The target is a glycosyltransferase 2-like domain-containing protein from unclassified Ignavibacteria.

Target sequence: MNISYVLLTAAKNEENFIRQTIESIVSQKVLPVKWVIVSDASIDSTDDIIQHYTHKFNFIQYVRVTNQSIRDFSCKIFALNIGYEYLKDVVYDFIGILDADVTLSTIYYETILNKFLLDQKLGIAGGIIYDFLQWQVS

Starting minibinder: GKKIEADLFEIRNEDGVFFVFALLGGKPKSVKAKNPEEAAKAIEKILRKAKSKTSFSFQLIRPKNKPALELFAKLLGRADSRADLKKLLE

In silico complex, binder last:
Amino acid sequence: MNISYVLLTAAKNEENFIRQTIESIVSQKVLPVKWVIVSDASIDSTDDIIQHYTHKFNFIQYVRVTNQSIRDFSCKIFALNIGYEYLKDVVYDFIGILDADVTLSTIYYETILNKFLLDQKLGIAGGIIYDFLQWQVS
Amino acid sequence: GKKIEADLFEIRNEDGVFFVFALLGGKPKSVKAKNPEEAAKAIEKILRKAKSKTSFSFQLIRPKNKPALELFAKLLGRADSRADLKKLLE
Repeated sequence: MNISYVLLTAAKNEENFIRQTIESIVSQKVLPVKWVIVSDASIDSTDDIIQHYTHKFNFIQYVRVTNQSIRDFSCKIFALNIGYEYLKDVVYDFIGILDADVTLSTIYYETILNKFLLDQKLGIAGGIIYDFLQWQVS
Repeated sequence: GKKIEADLFEIRNEDGVFFVFALLGGKPKSVKAKNPEEAAKAIEKILRKAKSKTSFSFQLIRPKNKPALELFAKLLGRADSRADLKKLLE
């Protein structure tokens, strides 16, 4: 596949889910060319988990933000804007924002990218998130 | 933790008109909207019926489609009460 995408993620205190999210992305059949994960002043193990994966996968970049002086922005949007600056020199066809607590199938981005290849009028595409009680069932 | 099902959400823009397609539990839904504000309202209605509590995170956006990028920023702003992706749009 000759198309590329990048990801942005803002994470705050996601130690319970961030590992699963990262594992689902590094297992994608089509990997992003860059993924910026911005920790919004996490105080739990979130940052240590992210940094472990940056040593294993060169497309993952860790950024930490602290001490926000602008009060008119939500913390999530501020973190995302900071992370976007790390993508300004990256060449890509598509950009996505991914929550720090989402687990995706290994073909998720391949499936979505194929839809973009088939339709030049398509501007936004993806699945709809449902909350699952899979931990209670299994 | 959240997991994505096979349901789909697709937004096309042709000459400023938004075509929103959703496949929810095997049932297609289509909405036509003439501007980003109407499109955002239609998408929120579809998400409410699907009992989704999350915004459009995990979508891919074609950034050269400027109307789609503007719509995405509006959707994030409506989900995060003071959200504004002005830097991303600039």

All structures and binding effects described here are computed predictions, not experimental results.

## Step 1: R62P+D80Q

Binder R62 lies against target F94 and F116 and hydrogen bonds with F116, D119, Q120, L122 and G123, while D80 only grazes the target. What happens when both change?

Predicted binding is much weaker, with no reliable pose, so the starting design remains the reference. Proline has neither arginine's reach nor a backbone NH, which makes R62P the likelier cause.

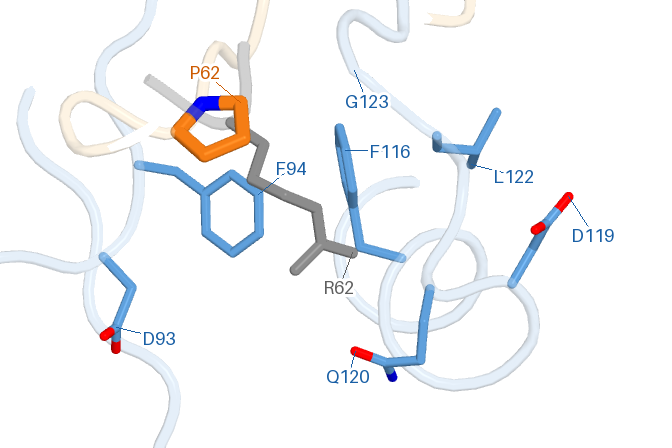
R62P near target F116, D119 and Q120, with the old side chain gray, the new one orange and target residues blue. Each close-up shows one of several predicted models, with close polar atoms joined by dashes; the text goes by what most predictions agree on, which may be fewer bonds.

## Step 2: F58S+I61V

Binder F58 rests on target G127, I128 and I129, and I61 on I95 and I124. How do smaller residues fare?

The pair is predicted to improve binding and becomes the reference. S58 adds a side-chain hydrogen bond to target Y108, while V61 keeps the isoleucine's contacts. A small polar group may suit the space beside Y108, though neither mutation is tested alone.

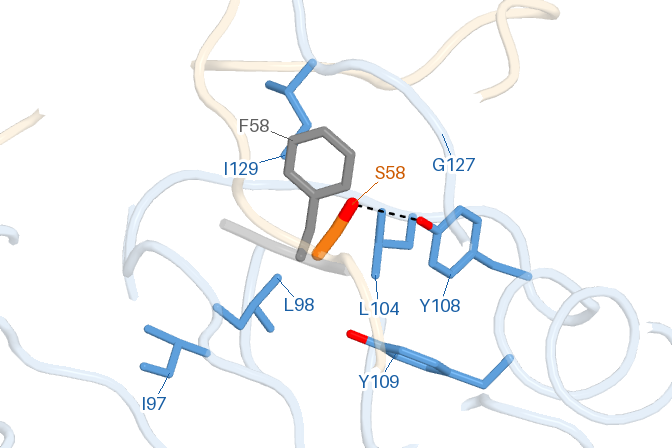
F58S beside target L104, Y108 and I129.

## Step 3: K3L+V61M

Binder K3 brushes target T103 and I129, and V61 pairs its backbone with I95. What do leucine and methionine do here?

They are predicted to impair binding severely. L3 settles against target V102, T103 and I129, and M61 keeps valine's contacts, but binder Q59 loses a hydrogen bond to target G126 and E14 its salt bridge to K121. Unbranched methionine may support the strand less well.

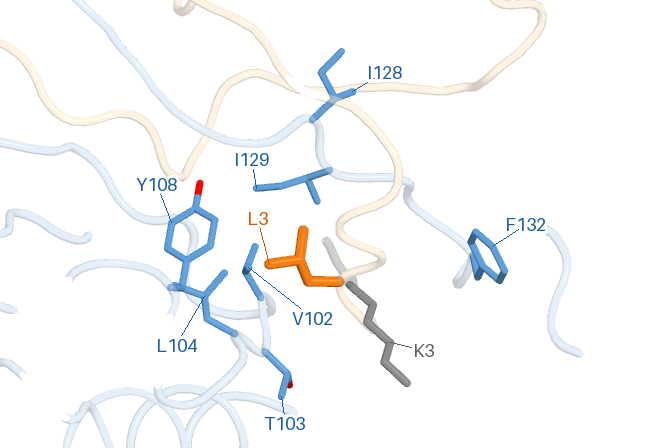
K3L near target V102, T103 and I129.

## Step 4: L71A+D84N

Binder L71 leans on target I124, whereas D84 hardly reaches I77 and N81. Does trimming one and neutralizing the other matter?

Predicted binding is far weaker. N84 stays peripheral, but A71 loses steady contact with the target, and binder A68 also leaves I124. Lost hydrophobic cover over I124 is the probable cost.

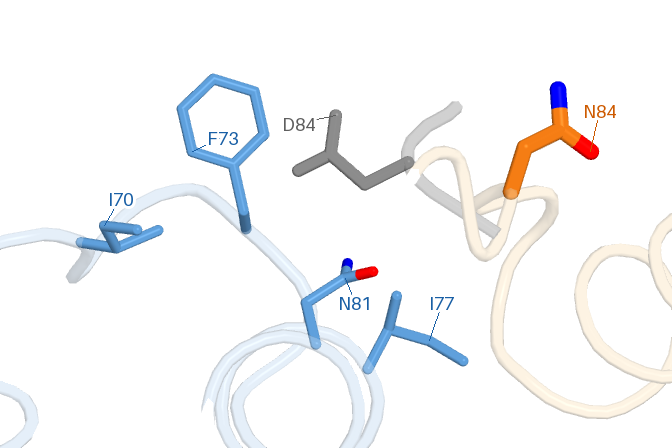
D84N near target F73, I77 and N81.

## Step 5: E5F+F72Y

Binder E5 skims target I128, and F72 sits on I97 and I124. What comes of adding a ring and a hydroxyl?

Predicted binding is about the same, and the reference stays. F5 reaches target Y108 and G127, and Y72 hydrogen bonds to the I97 backbone, yet these additions bring no net gain.

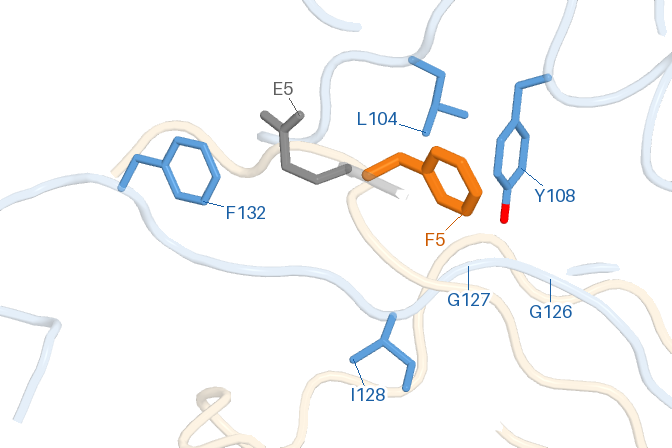
E5F near target Y108, G127 and I128.

## Step 6: L60H+R62W

Binder L60 nestles among target Y5, F94, Y109, I112, L113 and F116, beside R62 and its hydrogen bonds. Can aromatic rings stand in for them?

Predicted binding is drastically weaker, and no dependable pose emerges. Tryptophan probably cannot reproduce arginine's bonding, and histidine may fit the hydrophobic pocket poorly.

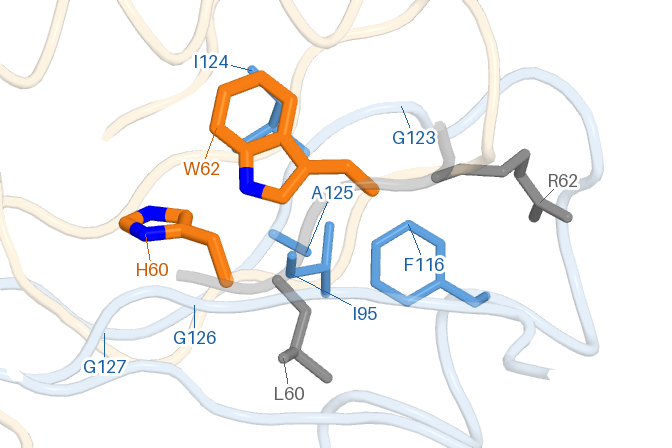
L60H+R62W laid onto the earlier design's pose, near target I95, F116 and I124.

## Step 7: E14Q+L60N

Binder E14 forms a salt bridge with target K121, and L60 occupies the hydrophobic pocket. What if both become amides?

Predicted binding barely moves, so neither is kept. Q14 still touches K121. N60 retains target F94, I112 and F116 and adds a hydrogen bond to the A125 backbone, which may offset its reduced packing. This tolerance points toward R62W as the larger problem in step 6.

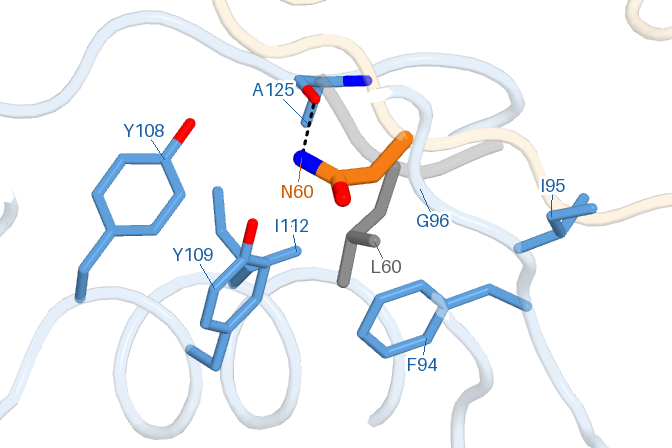
L60N among target F94, I112 and A125.

## Step 8: E5P+S52V

Binder E5 still makes only glancing contact with target I128, and S52 lies against Y130. How do two nonpolar replacements perform?

Predicted binding is stronger, and this design is the new reference. P5 fits against target L104, Y108, G127 and I129, V52 stays on Y130, and binder K3 gains backbone pairing with D101. Since phenylalanine reached part of this patch without a net gain, proline's shape and rigidity may be what help, although S52V could contribute.

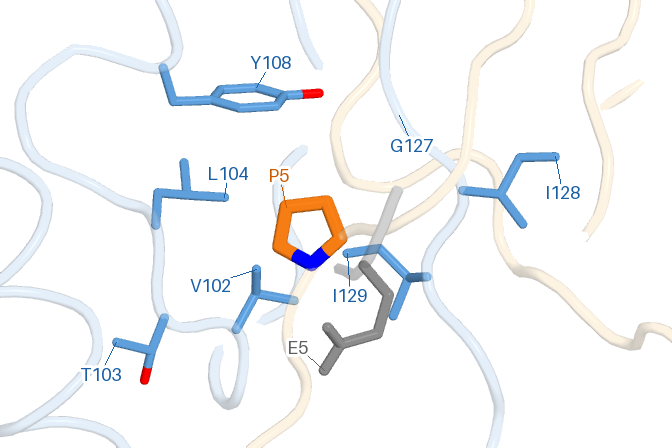
E5P near target L104, Y108 and I129, with the old binder laid onto the new pose.

## Step 9: L47Y+R62Y

Binder L47 now has no stable target contact, while R62 still bonds to the target's loop around Q120. Is tyrosine accepted at these positions?

The mutations are predicted to impair binding heavily, leaving the pose uncertain. A lone hydroxyl is probably a poor substitute for arginine's guanidinium, and L47Y may also disturb the binder's own packing.

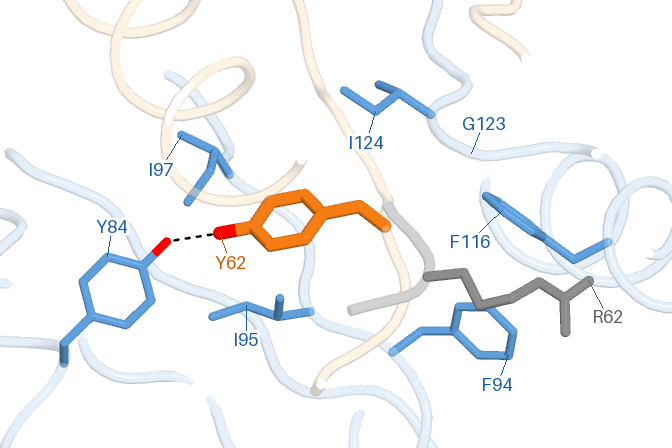
R62Y near target F94, F116 and G123.

## Step 10: E14D+R62F

Binder E14 touches target K121, and R62 spans F94, F116 and Q120. What about a shorter acid and a purely hydrophobic ring?

Predicted binding is much weaker, without a trustworthy pose. Phenylalanine offers no side-chain hydrogen bonds. Arginine is never replaced alone, but the same result with four different partner mutations strongly suggests that the interface depends on it.

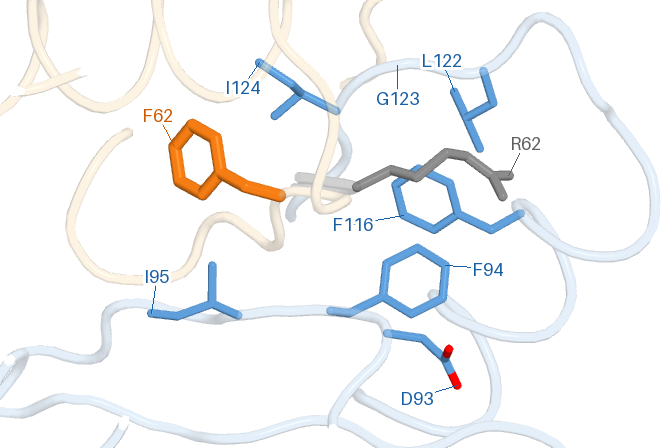
R62F near target F94, F116 and L122.

## Step 11: F9L+P63V

Binder F9 pairs its backbone with target G126 and covers I128, while P63 touches D93 and F94. What changes with leucine and valine?

Together they are predicted to improve binding, and both enter the reference. L9 keeps the ring's contacts. V63 gains backbone hydrogen bonding with target D93 and also reaches Y92 and I95. Replacing proline frees a backbone NH, which plausibly extends the strand pairing.

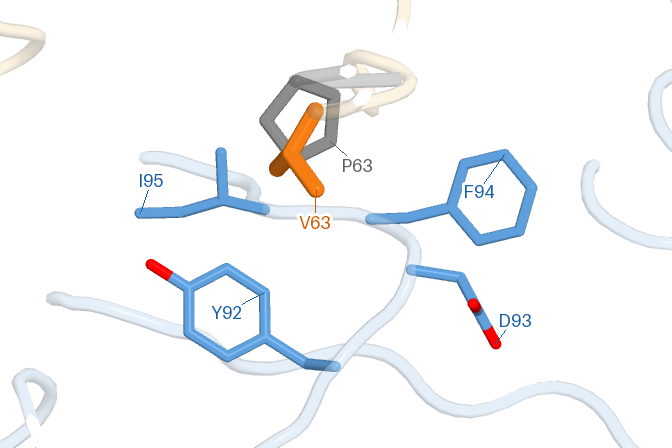
P63V alongside target Y92, D93, F94 and I95.

## Step 12: L9K+A83I

Binder L9 lies on target I128, and A83 just reaches I77. What is the effect of a charge at one and more bulk at the other?

Predicted binding is far weaker. K9 keeps leucine's contacts and I83 presses on target I77, but binder F72 loses I124. A charge beside hydrophobic I128 may be costly, or the larger I83 may shift the binder.

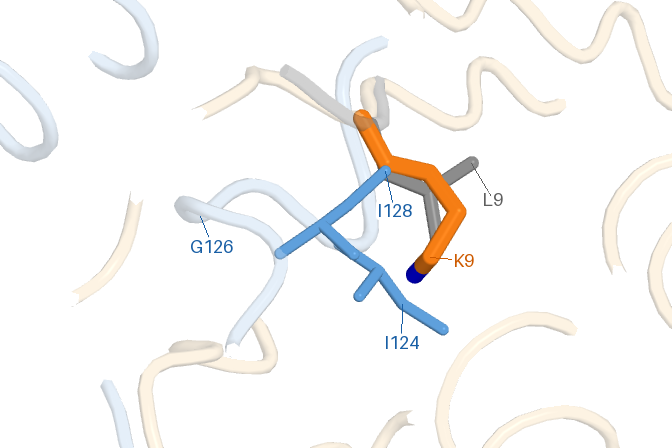
L9K near target I124, G126 and I128.

## Step 13: L8T+R12W

Binder L8 touches target K115, and R12 forms a salt bridge with D119. How much do these side chains count?

Predicted binding is essentially unchanged, and the reference holds. T8 largely withdraws from K115, while W12 hydrogen bonds to D119 and stays against target K121 and L122. The salt bridge appears replaceable.

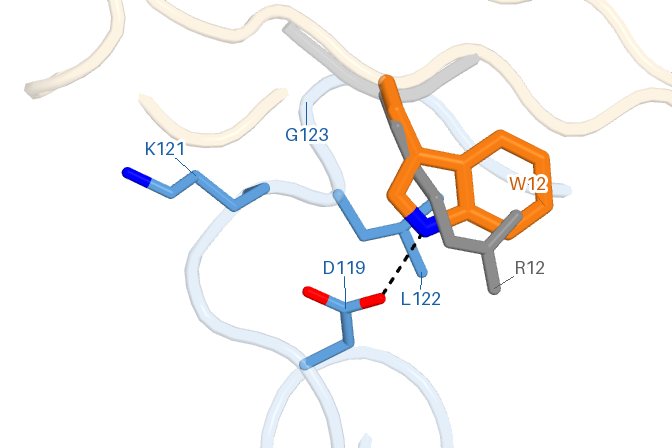
R12W near target D119, K121 and L122.

## Step 14: L9Y+V52A

Binder L9 contacts target I128, and V52 contacts Y130. What follows when the first grows and the second shrinks?

Predicted binding is weaker. Both positions keep their partners, but binder T54 and S58 lose hydrogen bonds to the backbones of target I129 and G127. Alanine may brace that binder loop less well, or tyrosine's hydroxyl may be unwelcome near I128.

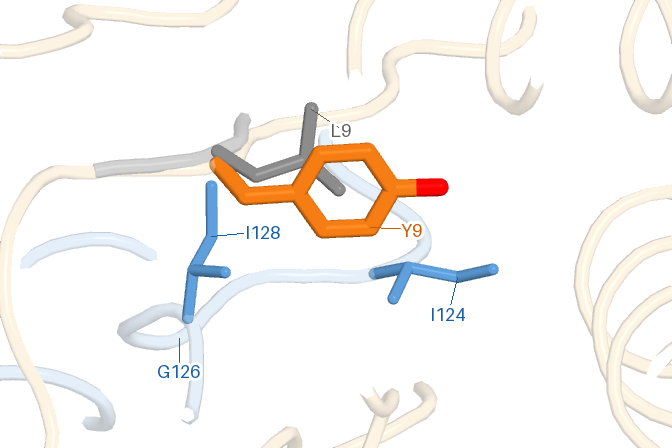
L9Y near target I124, G126 and I128.

## Step 15: L8Y+N65D

Binder L8 rests on target K115, and N65 is at the fringe of K121 and G123. Do a ring and an acid make a difference?

Predicted binding stays level, so both are set aside. Y8 adds contact with target G126, but binder E10 loses its salt bridge to K115, and D65 remains marginal. The gains and losses may cancel.

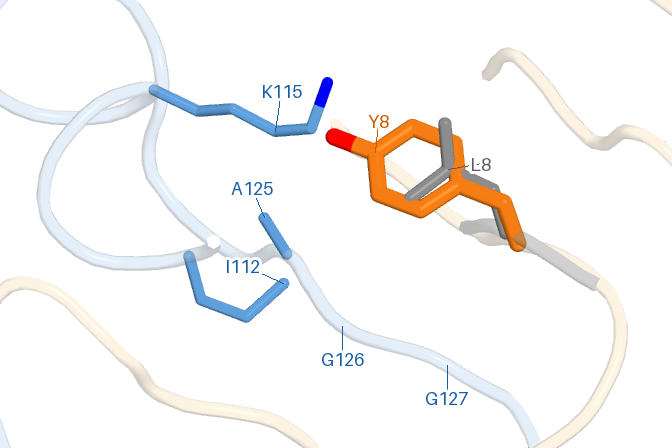
L8Y near target K115 and G126.

## Step 16: G1N+R12E

Binder G1 scarcely meets target F17 and D101, while R12 pairs with D119. What does an amide at the tip do alongside a charge reversal?

Predicted binding is much as before, and the reference is retained. N1 remains peripheral. E12 puts a like charge near D119 but still lies against target K121 and L122, again suggesting that charge matters little here.

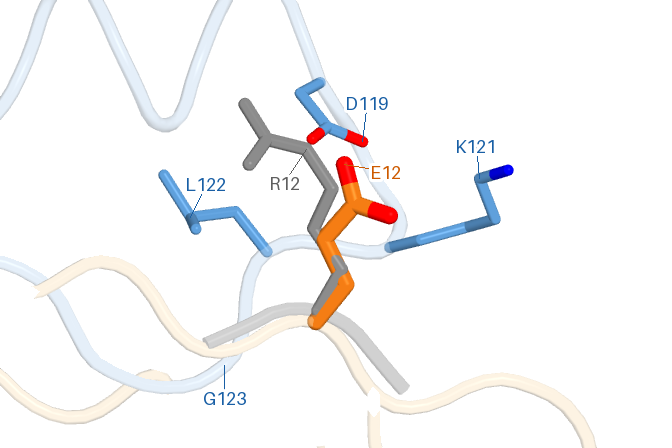
R12E near target D119, K121 and L122.

## Step 17: D84P+L88F

Binder D84 has no lasting target contact, and L88 sits on target L80 and Y84. How do proline and phenylalanine compare?

Predicted binding shows no real change, and neither is adopted. P84 grazes target I77, and F88 trades L80 for I95 and I97, apparently exchanging one hydrophobic surface for another.

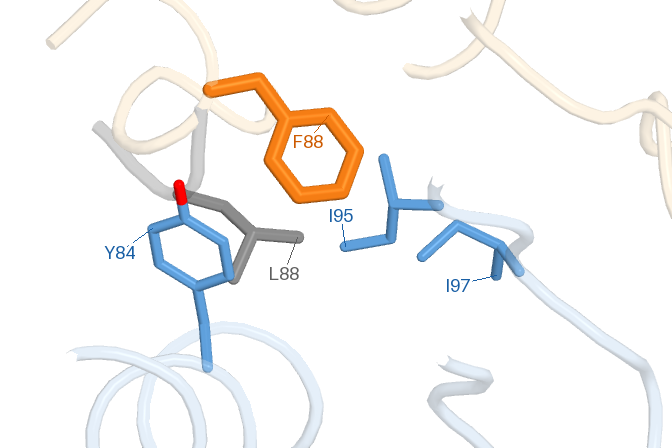
L88F near target Y84, I95 and I97, with the old binder laid onto the new pose.

## Step 18: E14W+L88Q

Binder E14 lies beside target K121, and L88 against L80 and Y84. What if the acid turns aromatic and the leucine polar?

Predicted binding holds steady, as does the reference. W14 keeps K121, while Q88 has no consistent target contact, so position 88 seems to contribute little.

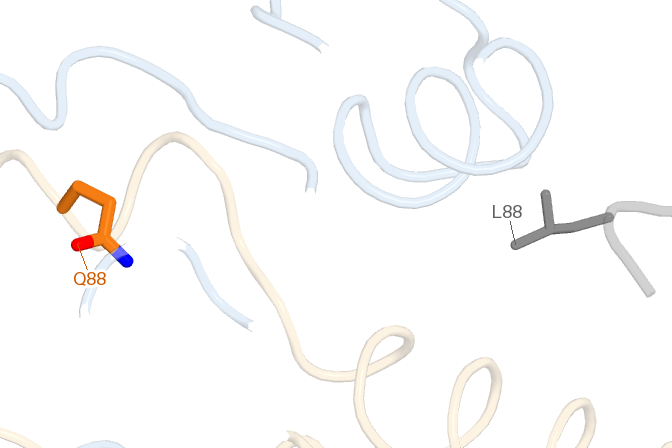
L88Q, with the old binder laid onto the new pose and no target residue close enough to draw.

## Step 19: I4F+L88F

Binder I4 now only brushes target T103, I128 and I129, and L88 still meets L80 and Y84. What does phenylalanine at both ends do?

Predicted binding is similar, and the pair is not kept. F4 reaches target T103 and F132 and pairs its backbone with Y130, while F88 contacts N81 and I97. The contacts do not explain why there is no gain.

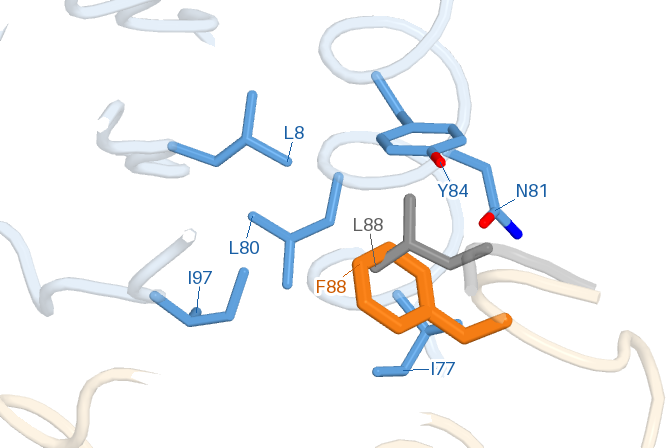
L88F near target N81, Y84 and I97.

## What this target wants

The best design comes from step 11 and carries E5P+F9L+S52V+F58S+I61V+P63V. Its predicted binding is much stronger than the starting design's, and its interface is modelled with confidence.

Final sequence: GKKIPADLLEIRNEDGVFFVFALLGGKPKSVKAKNPEEAAKAIEKILRKAKVKTSFSSQLVRVKNKPALELFAKLLGRADSRADLKKLLE

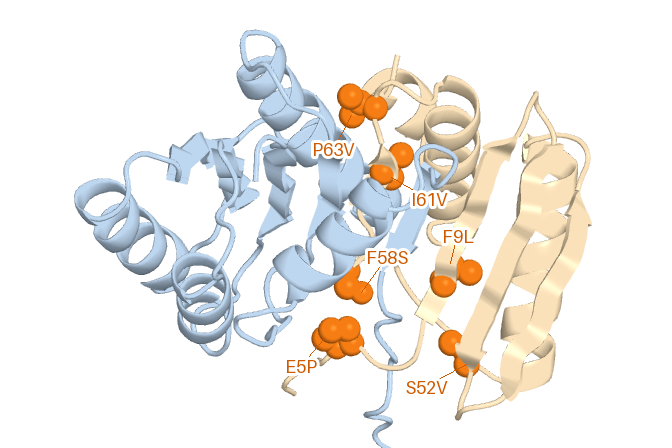
The final complex, with the target pale blue, the binder pale orange and side chains that differ from the start as orange spheres.

The predictions favor a binder built around backbone pairing: binder residues 9 to 13 run along target K121 to G126, and residues 60 to 63 pair with D93, I95, G123 and A125. Arginine at 62 looks like the key side chain, combining packing with hydrogen bonds to the target's loop. Leucine at 60 fills the neighboring pocket, though asparagine is tolerated.

Around that core, the models prefer proline at 5 and serine at 58 beside target Y108, valine at 52 on Y130, leucine at 9 on I128, and valine at 61 and 63 along the strand. Binder L71 and F72 supply hydrophobic cover for target I124. Because mutations come in pairs, these individual preferences are inferences.

The changes to avoid are those that accompany weaker predicted binding: above all replacing R62, but also alanine at 52 or 71, methionine at 61, and lysine or tyrosine at 9. Binder positions 8, 12 and 88 accept varied chemistry, and extra contacts at the edges do not by themselves bring a predicted gain.